# Designing a minibinder for ribosome-binding factor A

The target is bacterial ribosome-binding factor A.

Target sequence: MKPFSRADRVGELIQQVVSEILTRNIRDPRLKMATITGVKMSKDLRNAKIYFAVSGGSEKVDGALLGFNSAMGYIKRVLAGELELRYMPELKFYYDKSFDYGAHIDALLKSLNAEDGKDHSPFETE

Starting binder sequence: SEYLEKARQIIEKLGKRPELRGAVEELERMVKKGEPGEAAIRLVKALTRYFRRKGLSPQRAFAWGKMFVEVYLEYLEEELEKQQ

Predicted complex (target, then binder):
Amino acid sequence: MKPFSRADRVGELIQQVVSEILTRNIRDPRLKMATITGVKMSKDLRNAKIYFAVSGGSEKVDGALLGFNSAMGYIKRVLAGELELRYMPELKFYYDKSFDYGAHIDALLKSLNAEDGKDHSPFETE
Amino acid sequence: SEYLEKARQIIEKLGKRPELRGAVEELERMVKKGEPGEAAIRLVKALTRYFRRKGLSPQRAFAWGKMFVEVYLEYLEEELEKQQ
């Protein structure tokens, strides 16, 4: 059984809030194709490592890092309103080299094709 | 380019599922109006729920949902430009 800690819950909330900021509030083109792939919170809730990927290749990683640093004040202000913490954690953004868009797309397509190879859909019984 | 076609196939298959169909159709309508933002957010949430049910962790389910919506938006925008 894996423990579900407060740090895990805060990390999930940070991922959701930052991703929503990227979609709704950010006009910086360097962040347009960025995806927050995970957040690792320290156990004392003082540090958040925010991982991201960009769909455009590694050449866009430095631009995205600059974009996140430029938006840092805004991101912290929104998070302060959403988090129930005594202290705002230190936020650092890291490129997630392990998030491979191609492999994930291929795996999902293979899984969906396997479902359609059966003589029914999710809502049909045969 | 290859990613775009595979992403289109995936969303086409997923969009036939009742729990996703409405959100996909709404995004398609709103892209044509030039206002996809809220529809994109709703589709990300719906895809996240779908991937969670397929066993992905909360953070990975969200990342996949977000990625597919971004790729699908690029596809829809390219298709709209071809019609102009």

All structures and binding outcomes here are computational predictions, and none has been measured.

## Contacts along the target's helices

Step 1. Assume Q9K/F68I is introduced into the starting binder. Is binding predicted to drop?

Result: No, it is predicted to stay level, and the starting design is kept. On binder helix 1, K9 rests against target L109, which Q9 only grazes. On helix 4, F68 packs against target I105 and L108, while the smaller I68 hardly reaches them. Binder W64 gains contact with L108, which may compensate, and elsewhere binder K66 loses its hydrogen bond to target T23.

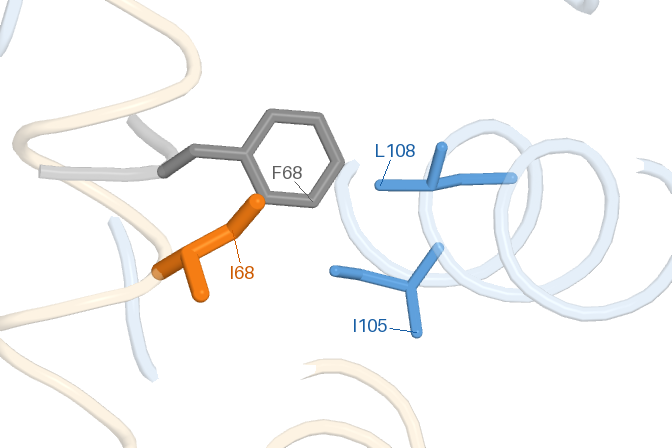
F68I is shown with the old side chain in gray, the new one in orange, and target I105 and L108 in blue. In every panel, a dashed line is a polar contact in that particular model; some don't hold up in repeat predictions, and the text doesn't count them.

Step 2. Put plainly, is I10F/R60L predicted to help or harm binding?

Result: It harms predicted binding and is set aside. I10 on binder helix 1 nestles among target I105, L108, L109 and L112. R60 on helix 4 forms a salt bridge with target D96 and lies against F99. The variant cannot be placed reliably, so its contacts are unknown. Phenylalanine might crowd the hydrophobic patch, and leucine cannot form a salt bridge, but either mutation could be responsible.

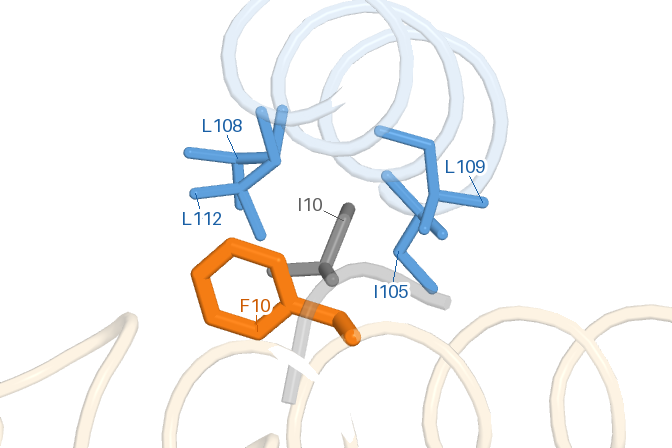
I10F is shown with target I105, L108, L109 and L112.

Step 3. Would G37Y/I41K be expected to hurt the binder's grip?

Result: No, it is expected to improve it, and both mutations are carried forward. On binder helix 3, G37 has no lasting contact with the target, whereas Y37 lies against target T23 and R24. I41 skims target E20 and R24, and K41 skims only E20. Binder K54 loses its salt bridge to target E115. The added aromatic surface or the positive charge near E20 may help, though this step cannot separate them.

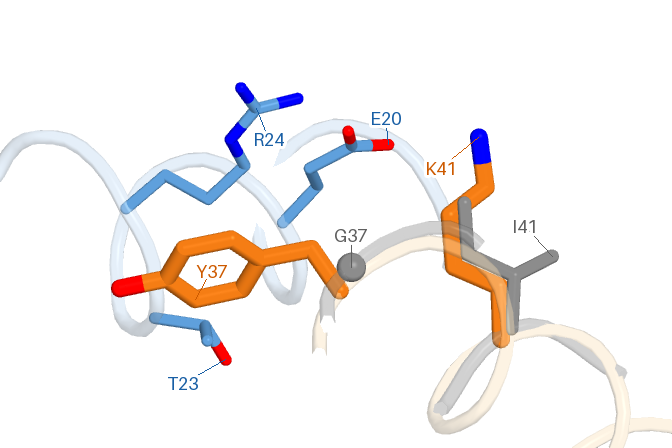
G37Y/I41K is shown with target E20, T23 and R24, with the old binder overlaid on the new pose.

## The target's strands and loops, and the surrounding surface

Step 4. Is Q59K predicted to make the binder stickier?

Result: No, it is predicted to be far less sticky, so Q59 stays. This glutamine on binder helix 4 fits against target E12, Q15, G38 and V39. Its backbone hydrogen-bonds to Q15, and its side chain to the backbone of V39. The lysine variant has no dependable modelled position. The site probably suits a neutral amide, able to both donate and accept hydrogen bonds, better than a longer, charged side chain.

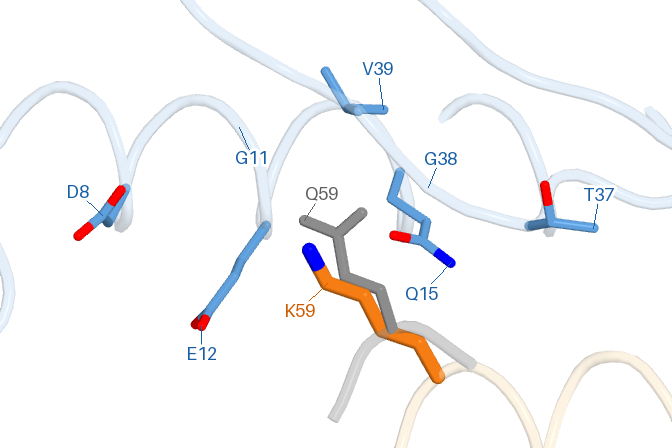
Q59K is shown with target residues including E12, Q15, G38 and V39.

Step 5. Is R21K a stronger predicted binder than the best design so far?

Result: No, it is predicted to be equivalent and is not adopted. Position 21 lies on binder helix 2, where neither arginine nor lysine keeps up any contact with the target. Exchanging one positive side chain for another there probably leaves the interface undisturbed.

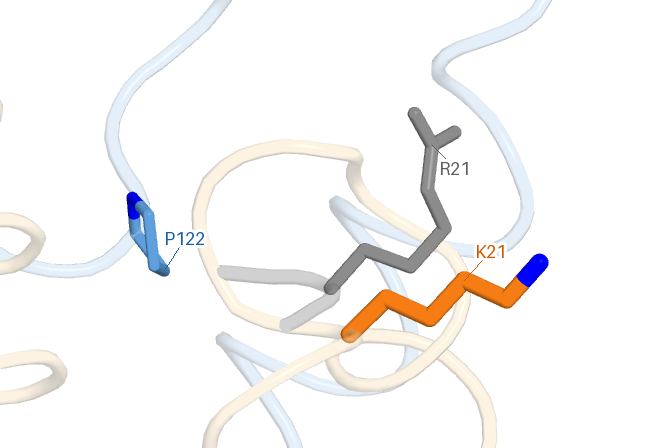
R21K is shown with target P122.

Step 6. Assume V71L is introduced. Is binding predicted to drop?

Result: No, it is predicted to rise, and V71L joins the best design so far. On binder helix 4, V71 only brushes M33 in a target loop, while L71 packs against it. Leucine reaches one carbon farther and remains nonpolar, so it plausibly closes a small gap beside the hydrophobic methionine.

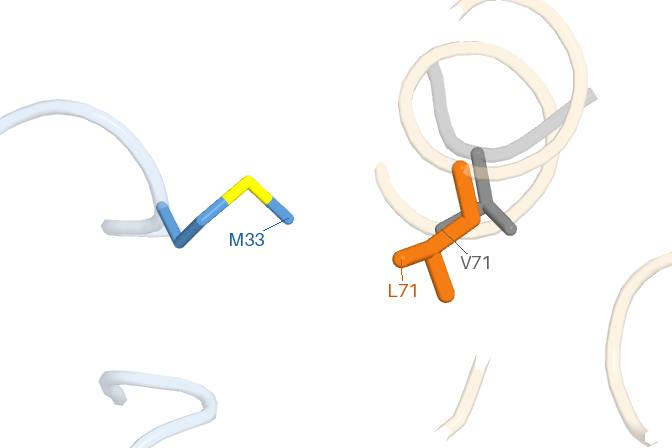
V71L is shown with target M33.

Step 7. Does F68L help or harm predicted binding?

Result: Neither, really, so F68 remains. Its ring on binder helix 4 covers target I105 and L108, while L68 holds on to L108 alone. Binder W64 again picks up L108, and binder F51 and L56 lose contact with target F123. Together with step 1, this suggests that the position accepts hydrophobic side chains of several shapes.

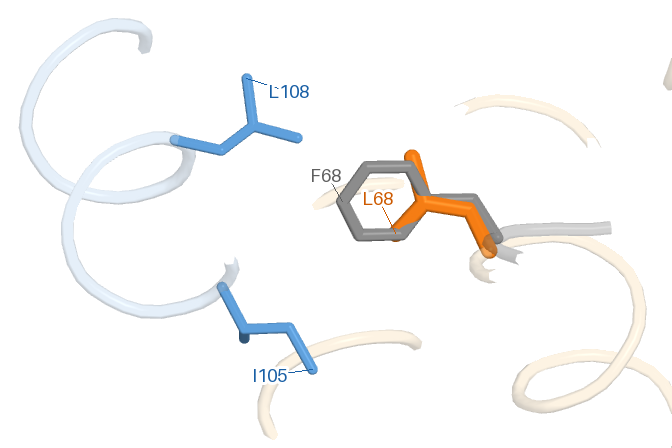
F68L is shown with target I105 and L108.

Step 8. Would R60K be expected to hurt the binder's grip?

Result: Yes, it weakens predicted binding and is dropped. In the best design so far, R60 on helix 4 makes a salt bridge to target D96 and a hydrogen bond to S98. K60 makes neither and merely grazes target T37. Since lysine is also positive, this loop seems to need the reach and the broad hydrogen-bonding tip of arginine as well as its charge.

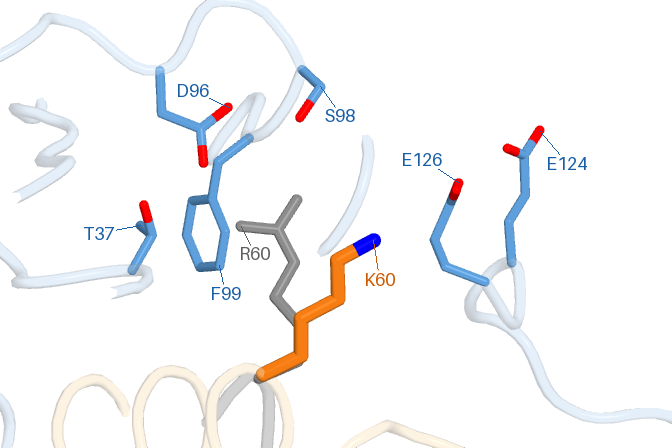
R60K is shown with target residues including T37, D96, S98 and F99.

Step 9. Is R17F/Y37E predicted to make the binder stickier?

Result: No, it is predicted to be much less sticky, and neither mutation is kept. In a binder loop, R17 has only glancing contact with target L112, as F17 does with target E115. On helix 3, Y37 hydrogen-bonds to target E20 and lies across E20, T23 and R24, while E37 scarcely reaches R24. The pair removes a positive charge and adds a negative one near target glutamates, so unfavorable electrostatics may contribute. Each mutation's share is unknown.

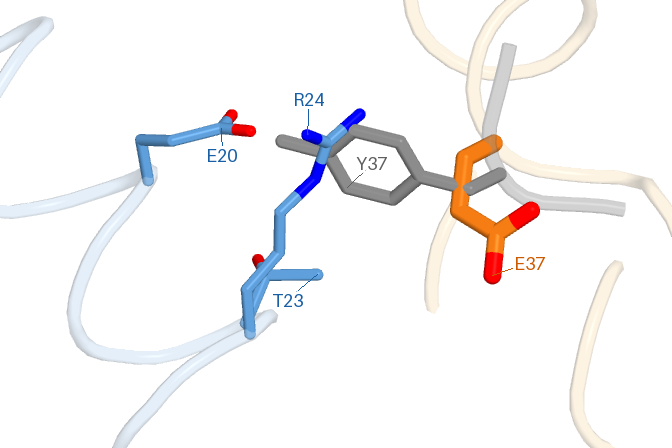
Y37E is shown with target E20, T23 and R24.

Step 10. Is F51L/R60V a stronger predicted binder than the best design so far?

Result: No, it is predicted to be far weaker and is discarded. F51 on binder helix 3 sits against target L108 and F123, while binder R60 engages target D96 and S98. The variant's placement is too uncertain to show new contacts. Valine cannot reproduce arginine's polar bonds, which fits step 8, but losing the ring at position 51 may add to the cost.

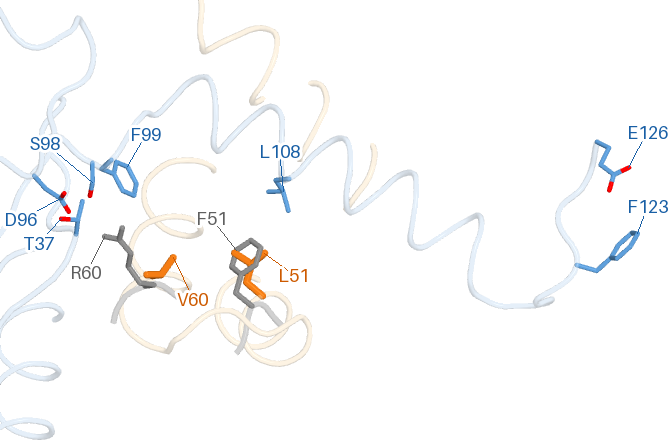
F51L/R60V is shown with target residues including D96, S98, L108 and F123.

## Around the target helix from E12 to R24

Step 11. Assume F62Q is introduced. Is binding predicted to drop?

Result: Yes, it is predicted to drop sharply, so F62 stays. From binder helix 4, its ring lies across target Q15, Q16 and S19. Q62 replaces that packing with a hydrogen bond to Q15. Other contacts shift in both directions, with binder Q59 no longer packing against target V39, nor binder M67 against target F99. Polar residues also offer surface to pack against, and here a broad ring appears to be worth more than the new bond.

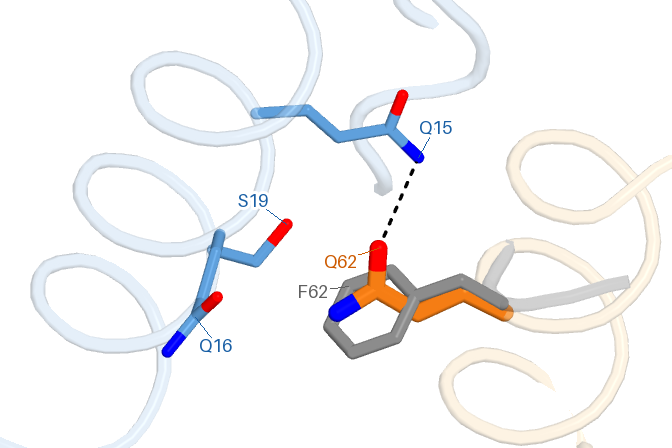
F62Q is shown with target Q15, Q16 and S19.

Step 12. In plain terms, does P58Q help or harm predicted binding?

Result: Neither, and P58 is retained. Proline and glutamine both rest against target E12 from this spot near the start of binder helix 4. The contact survives the exchange, which suggests that it does not depend on proline's rigid ring.

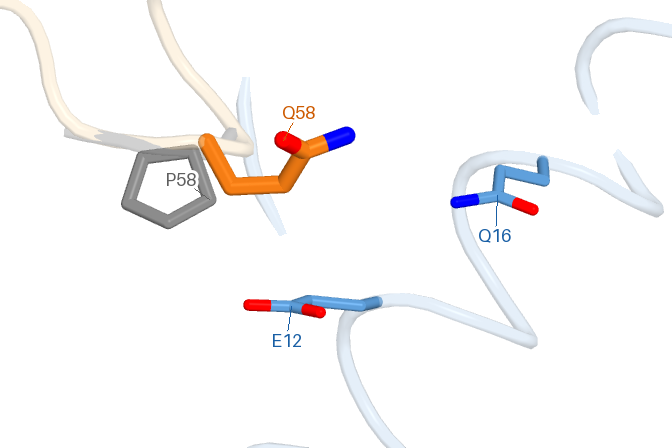
P58Q is shown with target E12 and Q16.

Step 13. Would Y37P be expected to loosen the binder's grip?

Result: No, binding is expected to hold steady, and Y37 stays. P37 on binder helix 3 gives up tyrosine's contacts with target E20, T23 and R24, and binder I10 loses target I105. Binder K66 gains a salt bridge to E20, which may offset the losses. Tyrosine thus looks dispensable, and its lost contacts alone are unlikely to explain step 9.

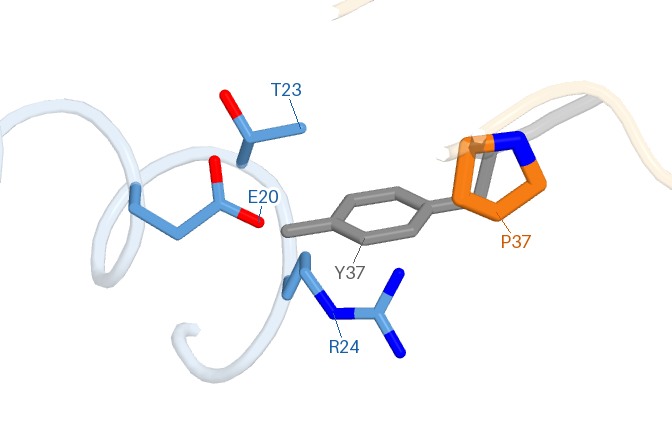
Y37P is shown with target E20, T23 and R24.

Step 14. Is K66T/E74F predicted to make the binder stickier?

Result: Yes, it is predicted to be stickier, and both helix 4 mutations are carried forward. K66 contacts target S19 and hydrogen-bonds to T23, whereas T66 only skims S19. E74 hardly reaches target M33, but F74 packs against K32 and M33. Binder K41 also settles against target E20. The ring may suit the methionine and the hydrocarbon stem of the target's lysine, although neither mutation is tested alone.

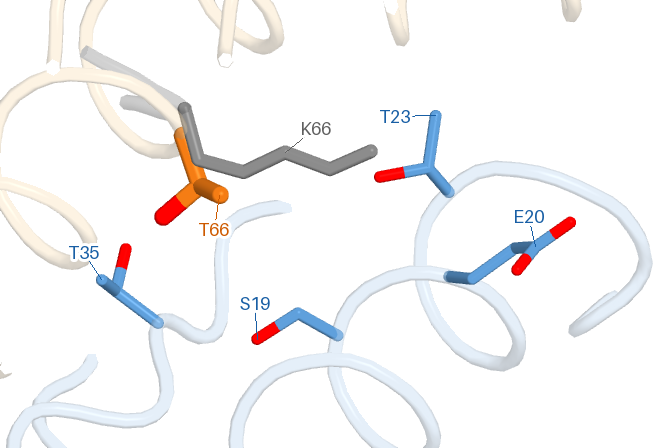
K66T is shown with target S19, E20, T23 and T35.

## The binder's helices 1, 3 and 4

Step 15. Is F51Y a stronger predicted binder than the best design so far?

Result: Yes, it is predicted to be stronger and is adopted. On binder helix 3, F51 contacts target L108 and F123, while Y51 instead packs against target H104 and hydrogen-bonds to it. Binder W64 gains contact with target Y101, and binder F68 with H104. Tyrosine keeps the ring and adds a hydroxyl that can pair with histidine, which may help the neighboring aromatic side chains fit together.

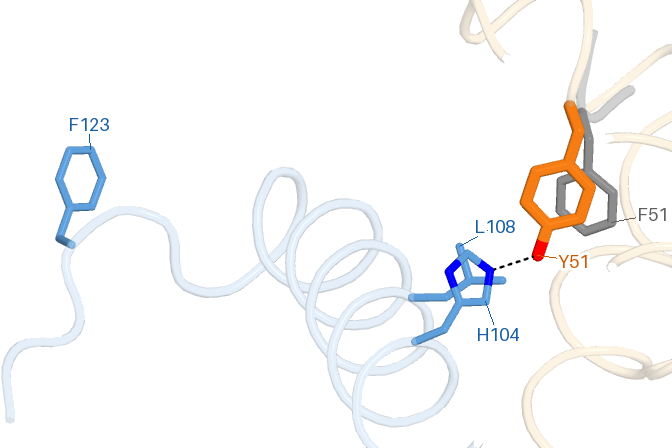
F51Y is shown with target H104, L108 and F123.

Step 16. Assume Q59K is introduced into this updated design. Is binding predicted to drop?

Result: Yes, it is predicted to fall steeply, as in step 4, and Q59 is kept. This time the lysine on binder helix 4 can be placed, but it only brushes target Q15, T37 and V39. Glutamine's close packing is gone, as are the hydrogen bonds to Q15 and the V39 backbone. The gains elsewhere apparently cannot make up for a poor fit here.

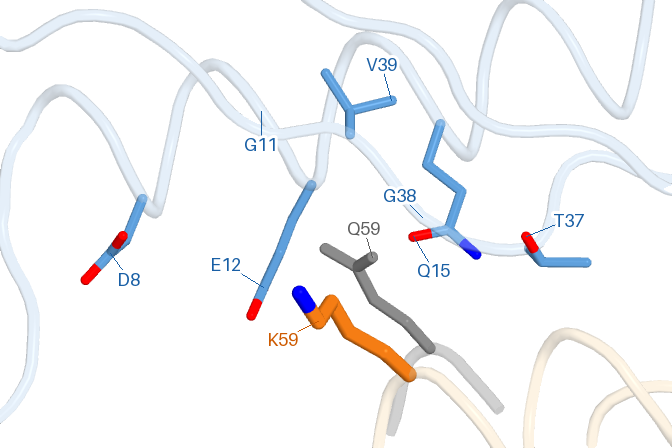
Q59K is shown with target residues including Q15, T37 and V39.

Step 17. Does Q59L help or harm predicted binding?

Result: It harms predicted binding greatly and is rejected. Binder L59 still packs against target E12 and Q15, and its backbone still hydrogen-bonds to Q15. It loses the packing against target G38 and V39 and the bond to the V39 backbone. Since both lysine and leucine fare badly, the likely requirement is an amide that fits against the target strand and bonds to it.

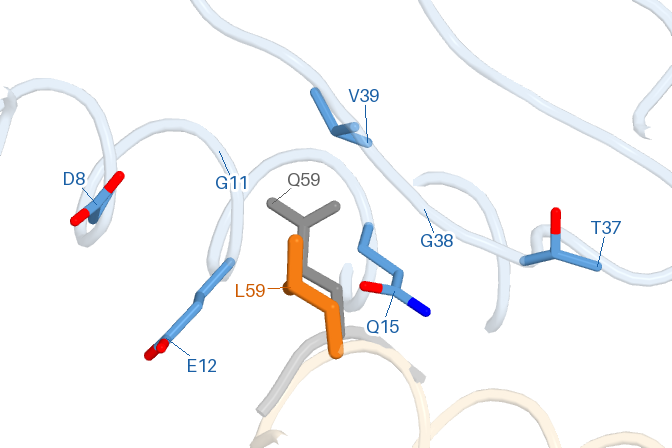
Q59L is shown with target residues including E12, Q15, G38 and V39.

Step 18. Would K41T be expected to hurt the binder's grip?

Result: No, predicted binding holds steady, and K41 remains. From binder helix 3, K41 lies against target E20 and forms a salt bridge with it, while T41 only grazes E20 and R24. The contacts do not explain why so little changes, though salt bridges often add little when water competes for the charges.

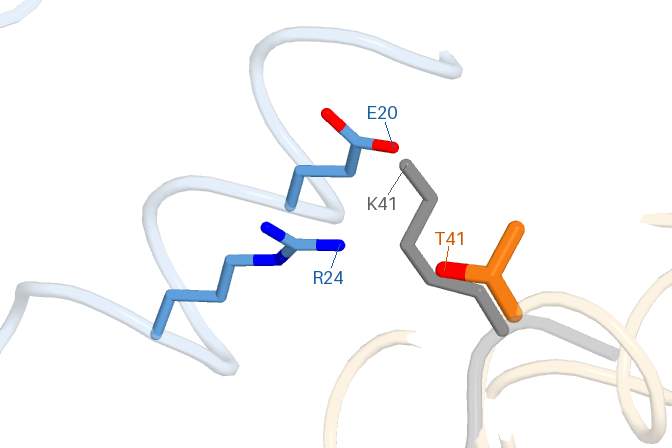
K41T is shown with target E20 and R24.

Step 19. Is I10T predicted to make the binder stickier?

Result: No, it is predicted to be about equally sticky, so I10 stays. On binder helix 1, I10 meets target I105, L108, L109 and L112. The smaller, more polar T10 keeps only L108, and binder K6 also loses I105. The lost packing leaves the level outcome unexplained, and suggests that a well-packed residue need not be essential.

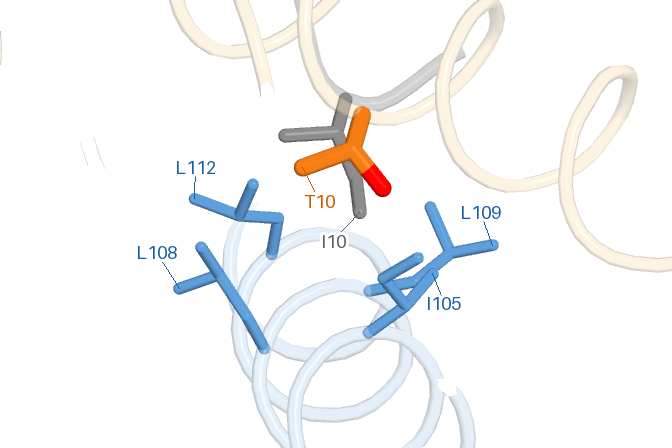
I10T is shown with target I105, L108, L109 and L112.

## The whole interface

The best design overall carries G37Y/I41K/F51Y/K66T/V71L/E74F, from steps 3, 6, 14 and 15. It is predicted to bind far better than the starting design, and its interface is modelled with confidence.

Final binder sequence: SEYLEKARQIIEKLGKRPELRGAVEELERMVKKGEPYEAAKRLVKALTRYYRRKGLSPQRAFAWGTMFVELYLFYLEEELEKQQ

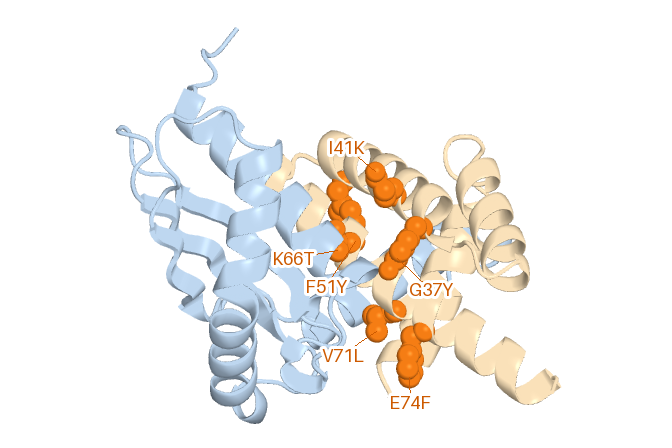
The final complex is shown with the target in pale blue, the binder in pale orange, and side chains that differ from the start as orange spheres.

What does this target want from a binder?

The predictions favor an interface anchored by binder helix 4. Position 59 calls for glutamine to bond to the backbone of target V39. Position 60 calls for arginine to reach target D96 and S98, and position 62 for a broad ring such as phenylalanine over target Q15, Q16 and S19.

Around these anchors, the predictions favor tyrosine at binder position 51, facing target H104, and leucine at 71. G37Y/I41K and K66T/E74F are favored as pairs, although Y37 and K41 can each be replaced without a clear predicted cost. The packing of binder L71 and F74 against target M33 is not among the final model's main contacts, so that explanation remains tentative. Binder positions 10, 21, 58 and 68 also allow some latitude, accepting threonine, lysine, glutamine and smaller hydrophobic side chains, respectively.

The predictions argue against lysine or leucine at binder position 59, glutamine at 62, the R17F/Y37E pair, and replacing R60, even with another positive side chain.